I'm working with a nanobody against a PepSY domain-containing protein, changing a few residues at a time and keeping a change only when the design improves on the best so far, which I call the reference. Everything here, structures and binding changes alike, is computed by a prediction model; none of it has been measured at the bench. Residues are numbered straight along each chain, not by an antibody scheme.

Target sequence: MSYVDPDYKTKKAFKEAVTAGIEHRTYSYAGVFPTKQDGHDVIEGPHYPKAHAWYAEVEVSDGVVIKVVA

Starting nanobody: QVQLQESGGGLVQAGGSLRLSCAASGIAISINYMAWYRQTPGKQRERIAIIFLTGYTDYVDSVKGRFTISRDDAKNTMYLQMNSLIPEDTAVYYCNLDKDVEEGLETFWGRGTQVTVSS

The starting design lies across the target's strands, mainly H40 to E44 and A53 to E57, and reaches the loop at F33 and the chain start at M1. CDR2 does most of the work. Its F52 covers M1, V42, Y55 and E57, while Y56 rests on H40 and V42. T54 hydrogen-bonds to E57, and D58 hydrogen-bonds to the backbone of M1. From CDR1, Y33 meets K11 and Y55. In CDR3, D100 forms a salt bridge with K11 on the target's helix, and L105 sits against A53, W54 and Y55. Framework residue R47 adds a salt bridge with E44.

**Round 1: L53G**

The mutation is L53G, in CDR2, and it is predicted to be tolerated, with computed binding about level. L53 touches target A70 and makes a backbone hydrogen bond to E57; G53 keeps neither steadily. Neighboring T54 also loses ground at H40 and E57, while Y56 picks up M1. Those new contacts may offset the losses. The reference remains the starting design.

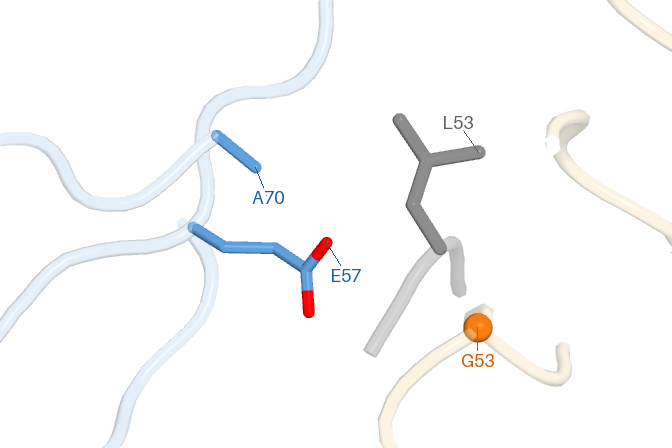
Close-up of L53G, with the old side chain in gray, the new one in orange and target residues E57 and A70 in blue. In every panel, a dashed line is a polar contact in that particular model; the text counts only contacts that most of the models share.

**Round 2: L105Y**

Here CDR3 changes by L105Y, which the calculation disfavors. Both leucine and tyrosine lie against the same target residues, A53, W54 and Y55, so the contacts don't explain the loss. Perhaps the larger, more polar side chain is simply harder to accommodate there. The reference is unchanged.

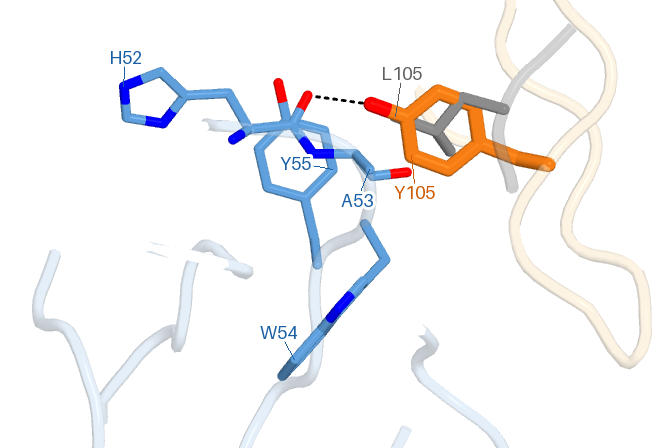
Close-up of L105Y beside target residues H52, A53, W54 and Y55.

**Round 3: D58S**

With D58S, at the end of CDR2, the predicted effect is close to neutral. D58 hydrogen-bonds to the backbone of the target's M1 and also touches that residue; S58 keeps the touch but loses the hydrogen bond. In this setting, that bond seems to carry little of the predicted binding. The starting design stays as the reference.

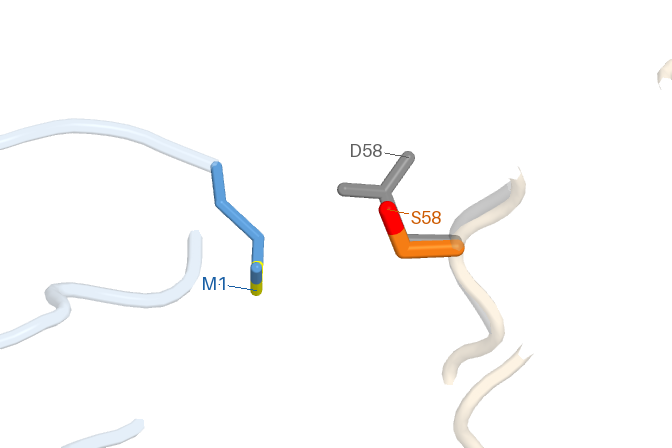
Close-up of D58S beside target residue M1.

**Round 4: L53P, T54S, D58L, D100E**

Four mutations go in together: L53P, T54S and D58L in CDR2, and D100E in CDR3. The set is predicted to be advantageous, and it becomes the new reference.

P53 makes only slight contact with E57, and S54 retains a hydrogen bond to E57. L58 gives up the polar bond to M1 and spreads over M1, F33, P34 and V42, a greasy patch that suits a greasy side chain. E100 keeps the salt bridge with K11 and adds contact along that lysine. Any of these could matter, but the round can't say which one earns the gain.

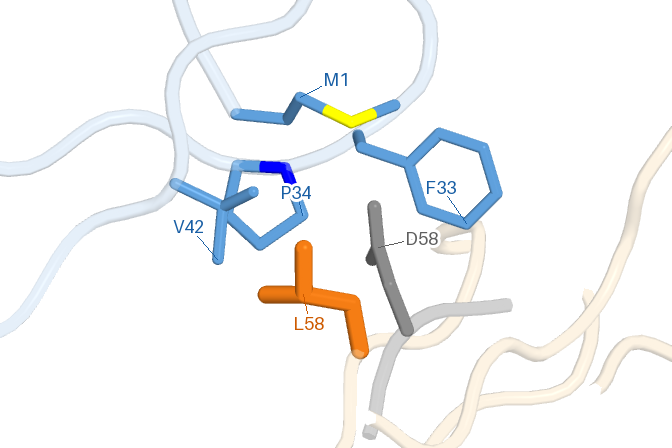
Close-up of D58L beside target residues M1, F33, P34 and V42.

**Round 5: Y33P, S54I, L58V, D98N**

The next set is Y33P in CDR1, S54I and L58V in CDR2, and D98N in CDR3. Computed binding goes down sharply, and the reference holds.

In the reference, Y33 bonds to K11 and to the backbone of Y55, S54 bonds to E57, L58 covers the M1/F33 patch, and D98 hydrogen-bonds to H52. The model gives no trustworthy placement for the mutant, so there are no new contacts to compare. Three of the four swaps remove or weaken polar groups that were in use, but the blame can't be divided among them.

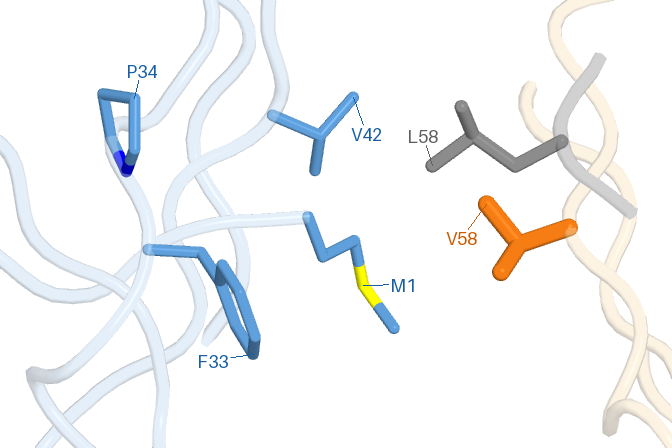
Close-up of L58V beside target residues M1, F33, P34 and V42.

**Round 6: F52A, Y56F**

Two CDR2 mutations, F52A and Y56F, give a predicted gain together, and both are carried into the new reference.

F52 lies on V42, Y55 and E57; the much smaller A52 touches only E57. Y56 hydrogen-bonds to the backbone of H40, and F56 gives that up while keeping H40 and V42 and adding D41. Around them, Y33 reaches V42 but loses its bond to K11, and I50 moves back onto Y55. One reading is that trimming F52 lets its neighbors settle closer, though the pair was never split.

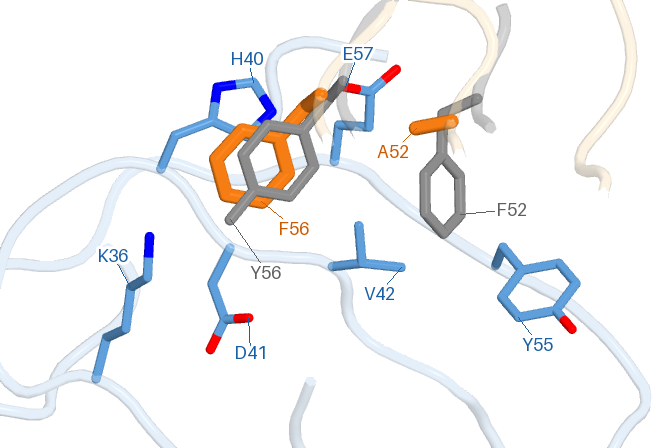
Close-up of Y56F and F52A beside target residues K36, H40, D41, V42, Y55 and E57.

**Round 7: Y33F, S54H, F56Y, E100Q**

This round combines Y33F, S54H, F56Y and E100Q, and the calculation disfavors the combination. The round 6 design remains the reference.

F33 still covers V42 and Y55 and adds E57. Y56 regains the bond to the H40 backbone and gains one to K36. On the other side of the ledger, H54 has no steady contact where S54 had bonded to E57, and Q100, being uncharged, loses the salt bridge with K11 in exchange for W54 and the Y55 backbone. Those two losses are the likelier culprits, but that is only an inference.

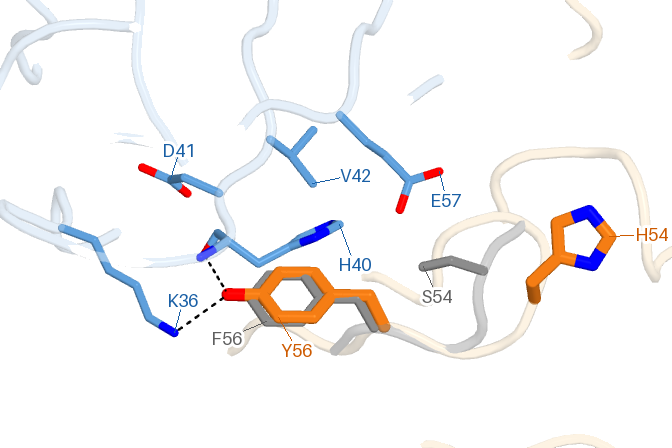
Close-up of F56Y and S54H beside target residues K36, H40, D41, V42 and E57.

**Round 8: S54L**

S54L, alone, is predicted to be strongly damaging. S54 bonds to E57 through both its side chain and its backbone. L54 keeps the backbone bond and lies against E57 and A70, but its side chain can't hydrogen-bond. A greasy group facing an acid is probably a poor trade. Y33, R47 and L58 each lose a contact as well. The reference doesn't move.

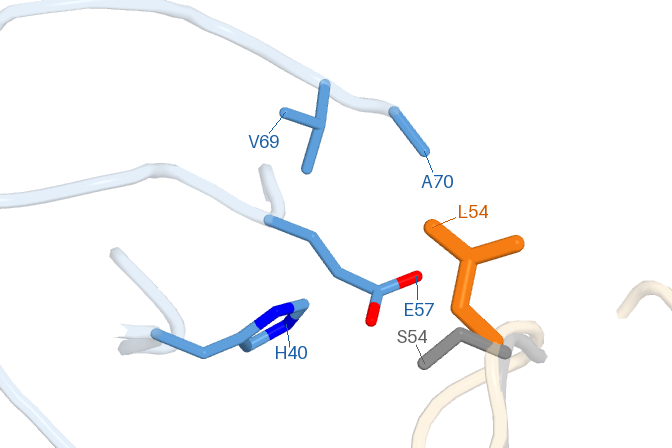
Close-up of S54L beside target residues H40, E57, V69 and A70.

**Round 9: E100Y**

For E100Y in CDR3, a large predicted loss follows. E100 holds K11 through a salt bridge. Y100 turns instead to W54 and the backbone of Y55, leaving the lysine without its charged partner. The new contacts don't appear to make up for that. The reference stands.

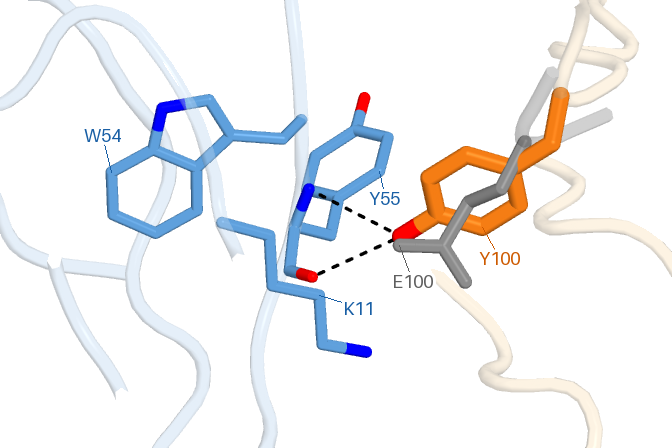
Close-up of E100Y beside target residues K11, W54 and Y55.

**Round 10: A52G**

A52G removes a single methyl group, yet it is disfavored by a wide margin. A52 rests on E57, and G52 has only a faint contact there. Y33 gains a bond to the E57 backbone, while D98 loses its bond to H52. These shifts look too small for the size of the drop; glycine's extra backbone freedom may contribute. A52 stays in the reference.

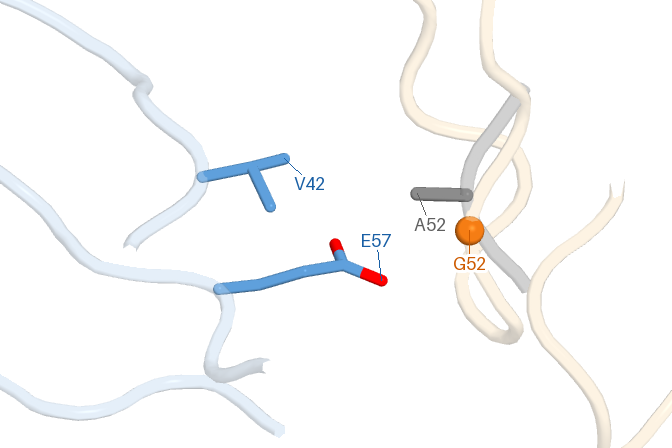
Close-up of A52G beside target residues V42 and E57.

**Round 11: Y33R**

At the CDR1 position, Y33R sends computed binding down steeply. Y33 covers V42 and Y55, whereas R33 keeps only Y55. Elsewhere, I50 leaves Y55 and D98 loses H52. A charged, flexible side chain is probably a weaker match for V42 than a flat aromatic ring. The reference is still the round 6 design.

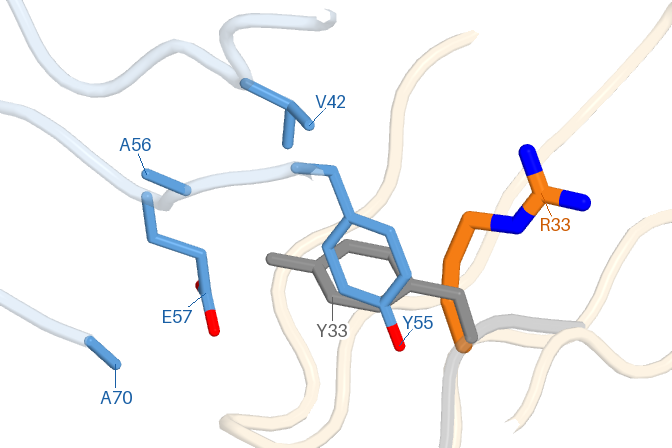
Close-up of Y33R beside target residues V42, Y55, A56, E57 and A70.

**Round 12: L58D**

L58D puts the original aspartate back at position 58, and the predicted effect is positive, so this design becomes the reference.

L58 covers M1, F33 and V42. D58 gives up much of that, keeps F33 and hydrogen-bonds to the backbone of M1, while Y33 gains contact with E57. There is a drawback: D58 sits near the target's D41, a like charge. The bond to M1 plausibly outweighs it here, even though losing the same bond cost little in round 3. So the value of this position seems to depend on its surroundings.

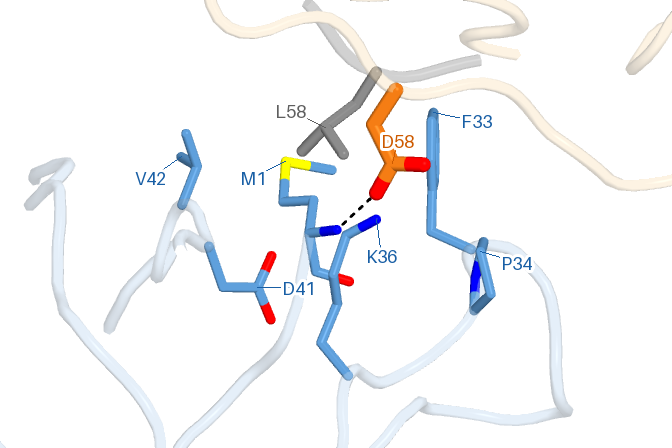
Close-up of L58D beside target residues M1, F33, P34, K36, D41 and V42.

**Round 13: F56N**

With F56N, the model predicts a severe loss. F56 spreads over H40, D41 and V42. N56 hydrogen-bonds to H40 but no longer reaches D41 or V42, and S54 loses its backbone bond to E57. One polar bond seems a poor substitute for a broad aromatic face. F56 stays in the reference.

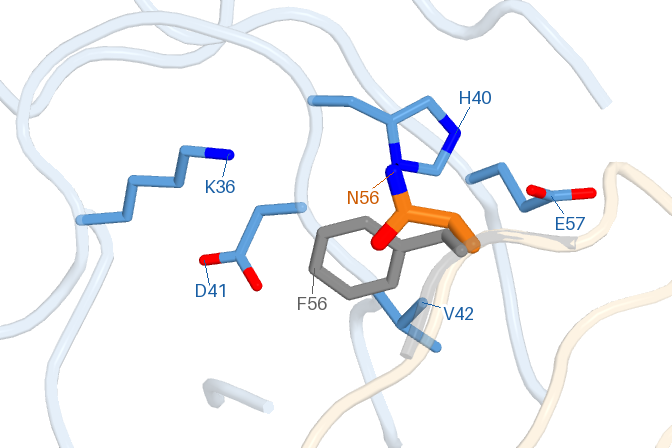
Close-up of F56N beside target residues K36, H40, D41, V42 and E57.

**Round 14: A52H, S54K**

A52H and S54K are tried together in CDR2, and the pair is heavily disfavored by the calculation. A52 and S54 both meet E57 in the reference. The mutant's pose is too uncertain to read contacts from, so the cause stays open, as does each mutation's share. The reference is retained.

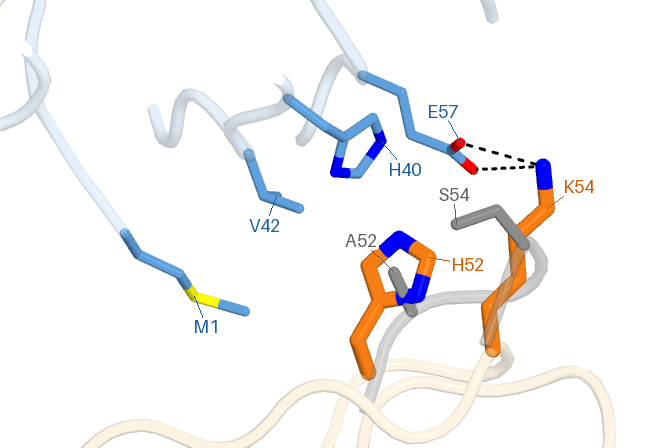
Close-up of A52H and S54K beside target residues M1, H40, V42 and E57.

**Round 15: D98H**

D98H, in CDR3, is predicted to be very damaging. D98 hydrogen-bonds to both H52 and Y55 and lies against Y55. H98 keeps everything at Y55 but loses H52. An acid is likely a better partner for the target's histidine than a second histidine is. D98 remains.

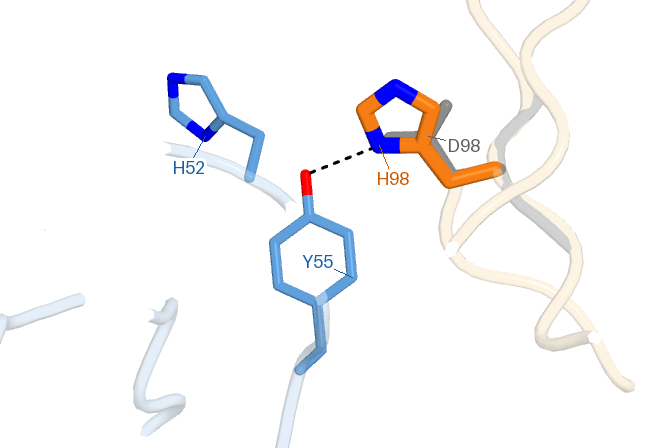
Close-up of D98H beside target residues H52 and Y55.

**Round 16: P53N**

P53N brings a plain predicted loss. Neither P53 nor N53 has more than a slight contact with E57, so the direct contacts explain little. The changes are next door: Y33 loses E57, and S54 loses its backbone bond to the same residue. Proline's stiffness may help hold the loop in shape. The reference keeps P53.

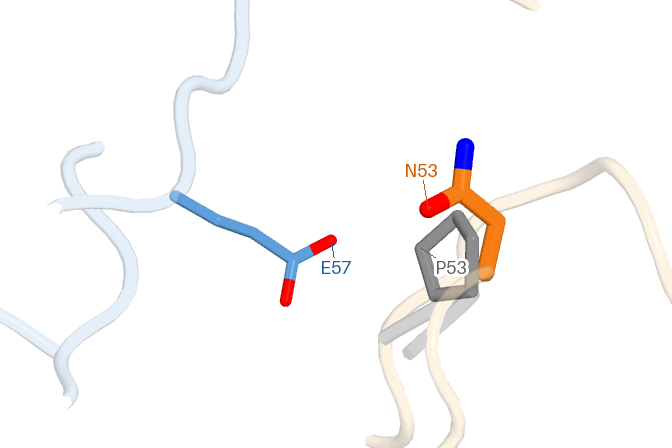
Close-up of P53N beside target residue E57.

**Round 17: Y33W, F56G, E100I, L105R**

Y33W, F56G, E100I and L105R go in at once, and computed binding falls a long way. The reference has Y33 on V42, Y55 and E57, F56 on H40, D41 and V42, E100 paired with K11, and L105 against H52 through Y55. No reliable pose comes back for the mutant. Losing the F56 ring and the E100 charge would each be expected to hurt, but the round doesn't separate them. The reference is unchanged.

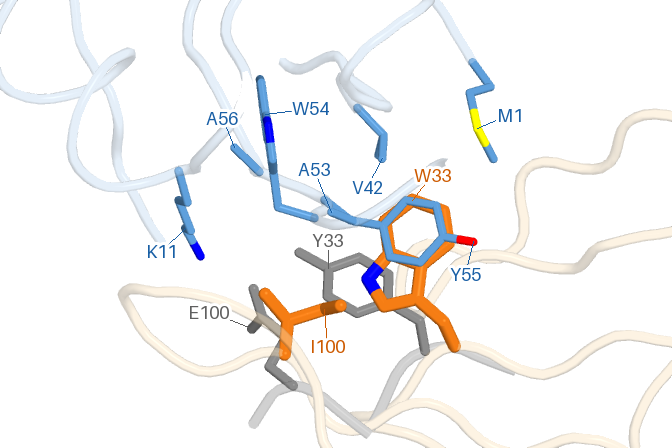
Close-up of Y33W and E100I beside target residues M1, K11, V42, A53, W54, Y55 and A56.

**Round 18: S54E**

S54E gives another large predicted loss. S54 has two hydrogen bonds to E57; E54 still touches that residue but has neither bond. Two acids side by side probably repel each other. Y33, R47 and D58 also lose contacts nearby. The round 12 design remains the reference.

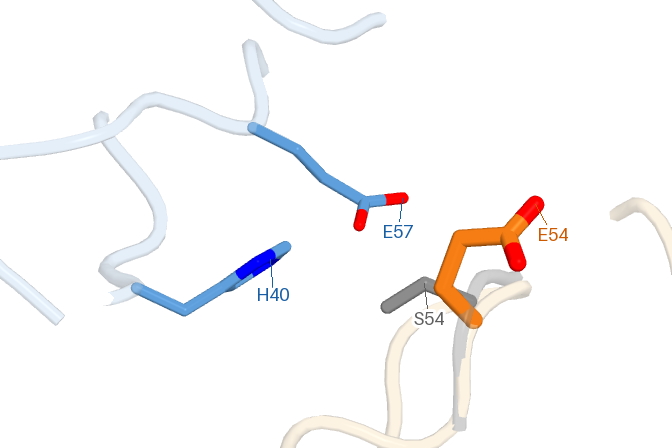
Close-up of S54E beside target residues H40 and E57.

**Where it ends up**

The best design overall is the one from round 12, predicted to be far better than the start. It differs by F52A, L53P, T54S, Y56F and D100E, with D58 back to its original identity.

Final nanobody: QVQLQESGGGLVQAGGSLRLSCAASGIAISINYMAWYRQTPGKQRERIAIIAPSGFTDYVDSVKGRFTISRDDAKNTMYLQMNSLIPEDTAVYYCNLDKEVEEGLETFWGRGTQVTVSS

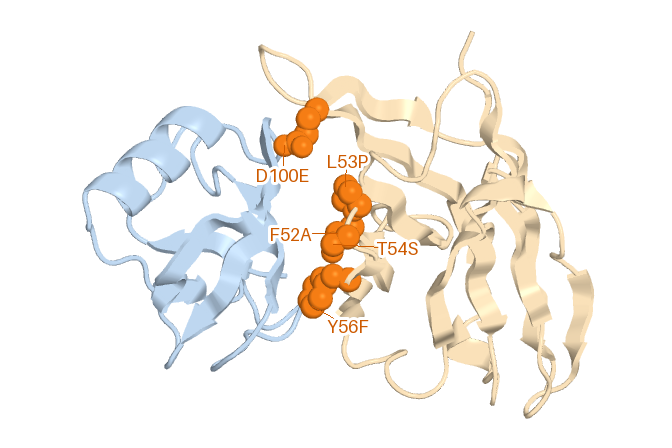
The whole final complex, with the target in pale blue, the binder in pale orange and the side chains that differ from the start as orange spheres.

**What this target wants from a binder**

The predictions favor a small polar residue at 54, facing E57. Serine serves well, while leucine and glutamate each fail alone. At 100, they favor an acid to pair with K11; tyrosine there is costly. At 98, aspartate suits H52 and Y55 better than histidine does.

Position 56 wants a broad aromatic ring over H40, D41 and V42, not asparagine. Phenylalanine is in the best design, but its edge over tyrosine was never tested alone. Position 33 favors tyrosine over arginine against V42 and Y55, and 105 prefers leucine to tyrosine beside A53, W54 and Y55.

Alanine fits at 52, where glycine is much worse; its advantage over phenylalanine comes only from a paired change. At 53, proline beats asparagine, though its own part in the round 4 gain is unknown. Position 58 depends on context: aspartate beats leucine in the later design, but serine matches aspartate in the starting one.

Above all, avoid putting a greasy or acidic side chain opposite E57 at position 54, or giving up the negative charge that meets K11.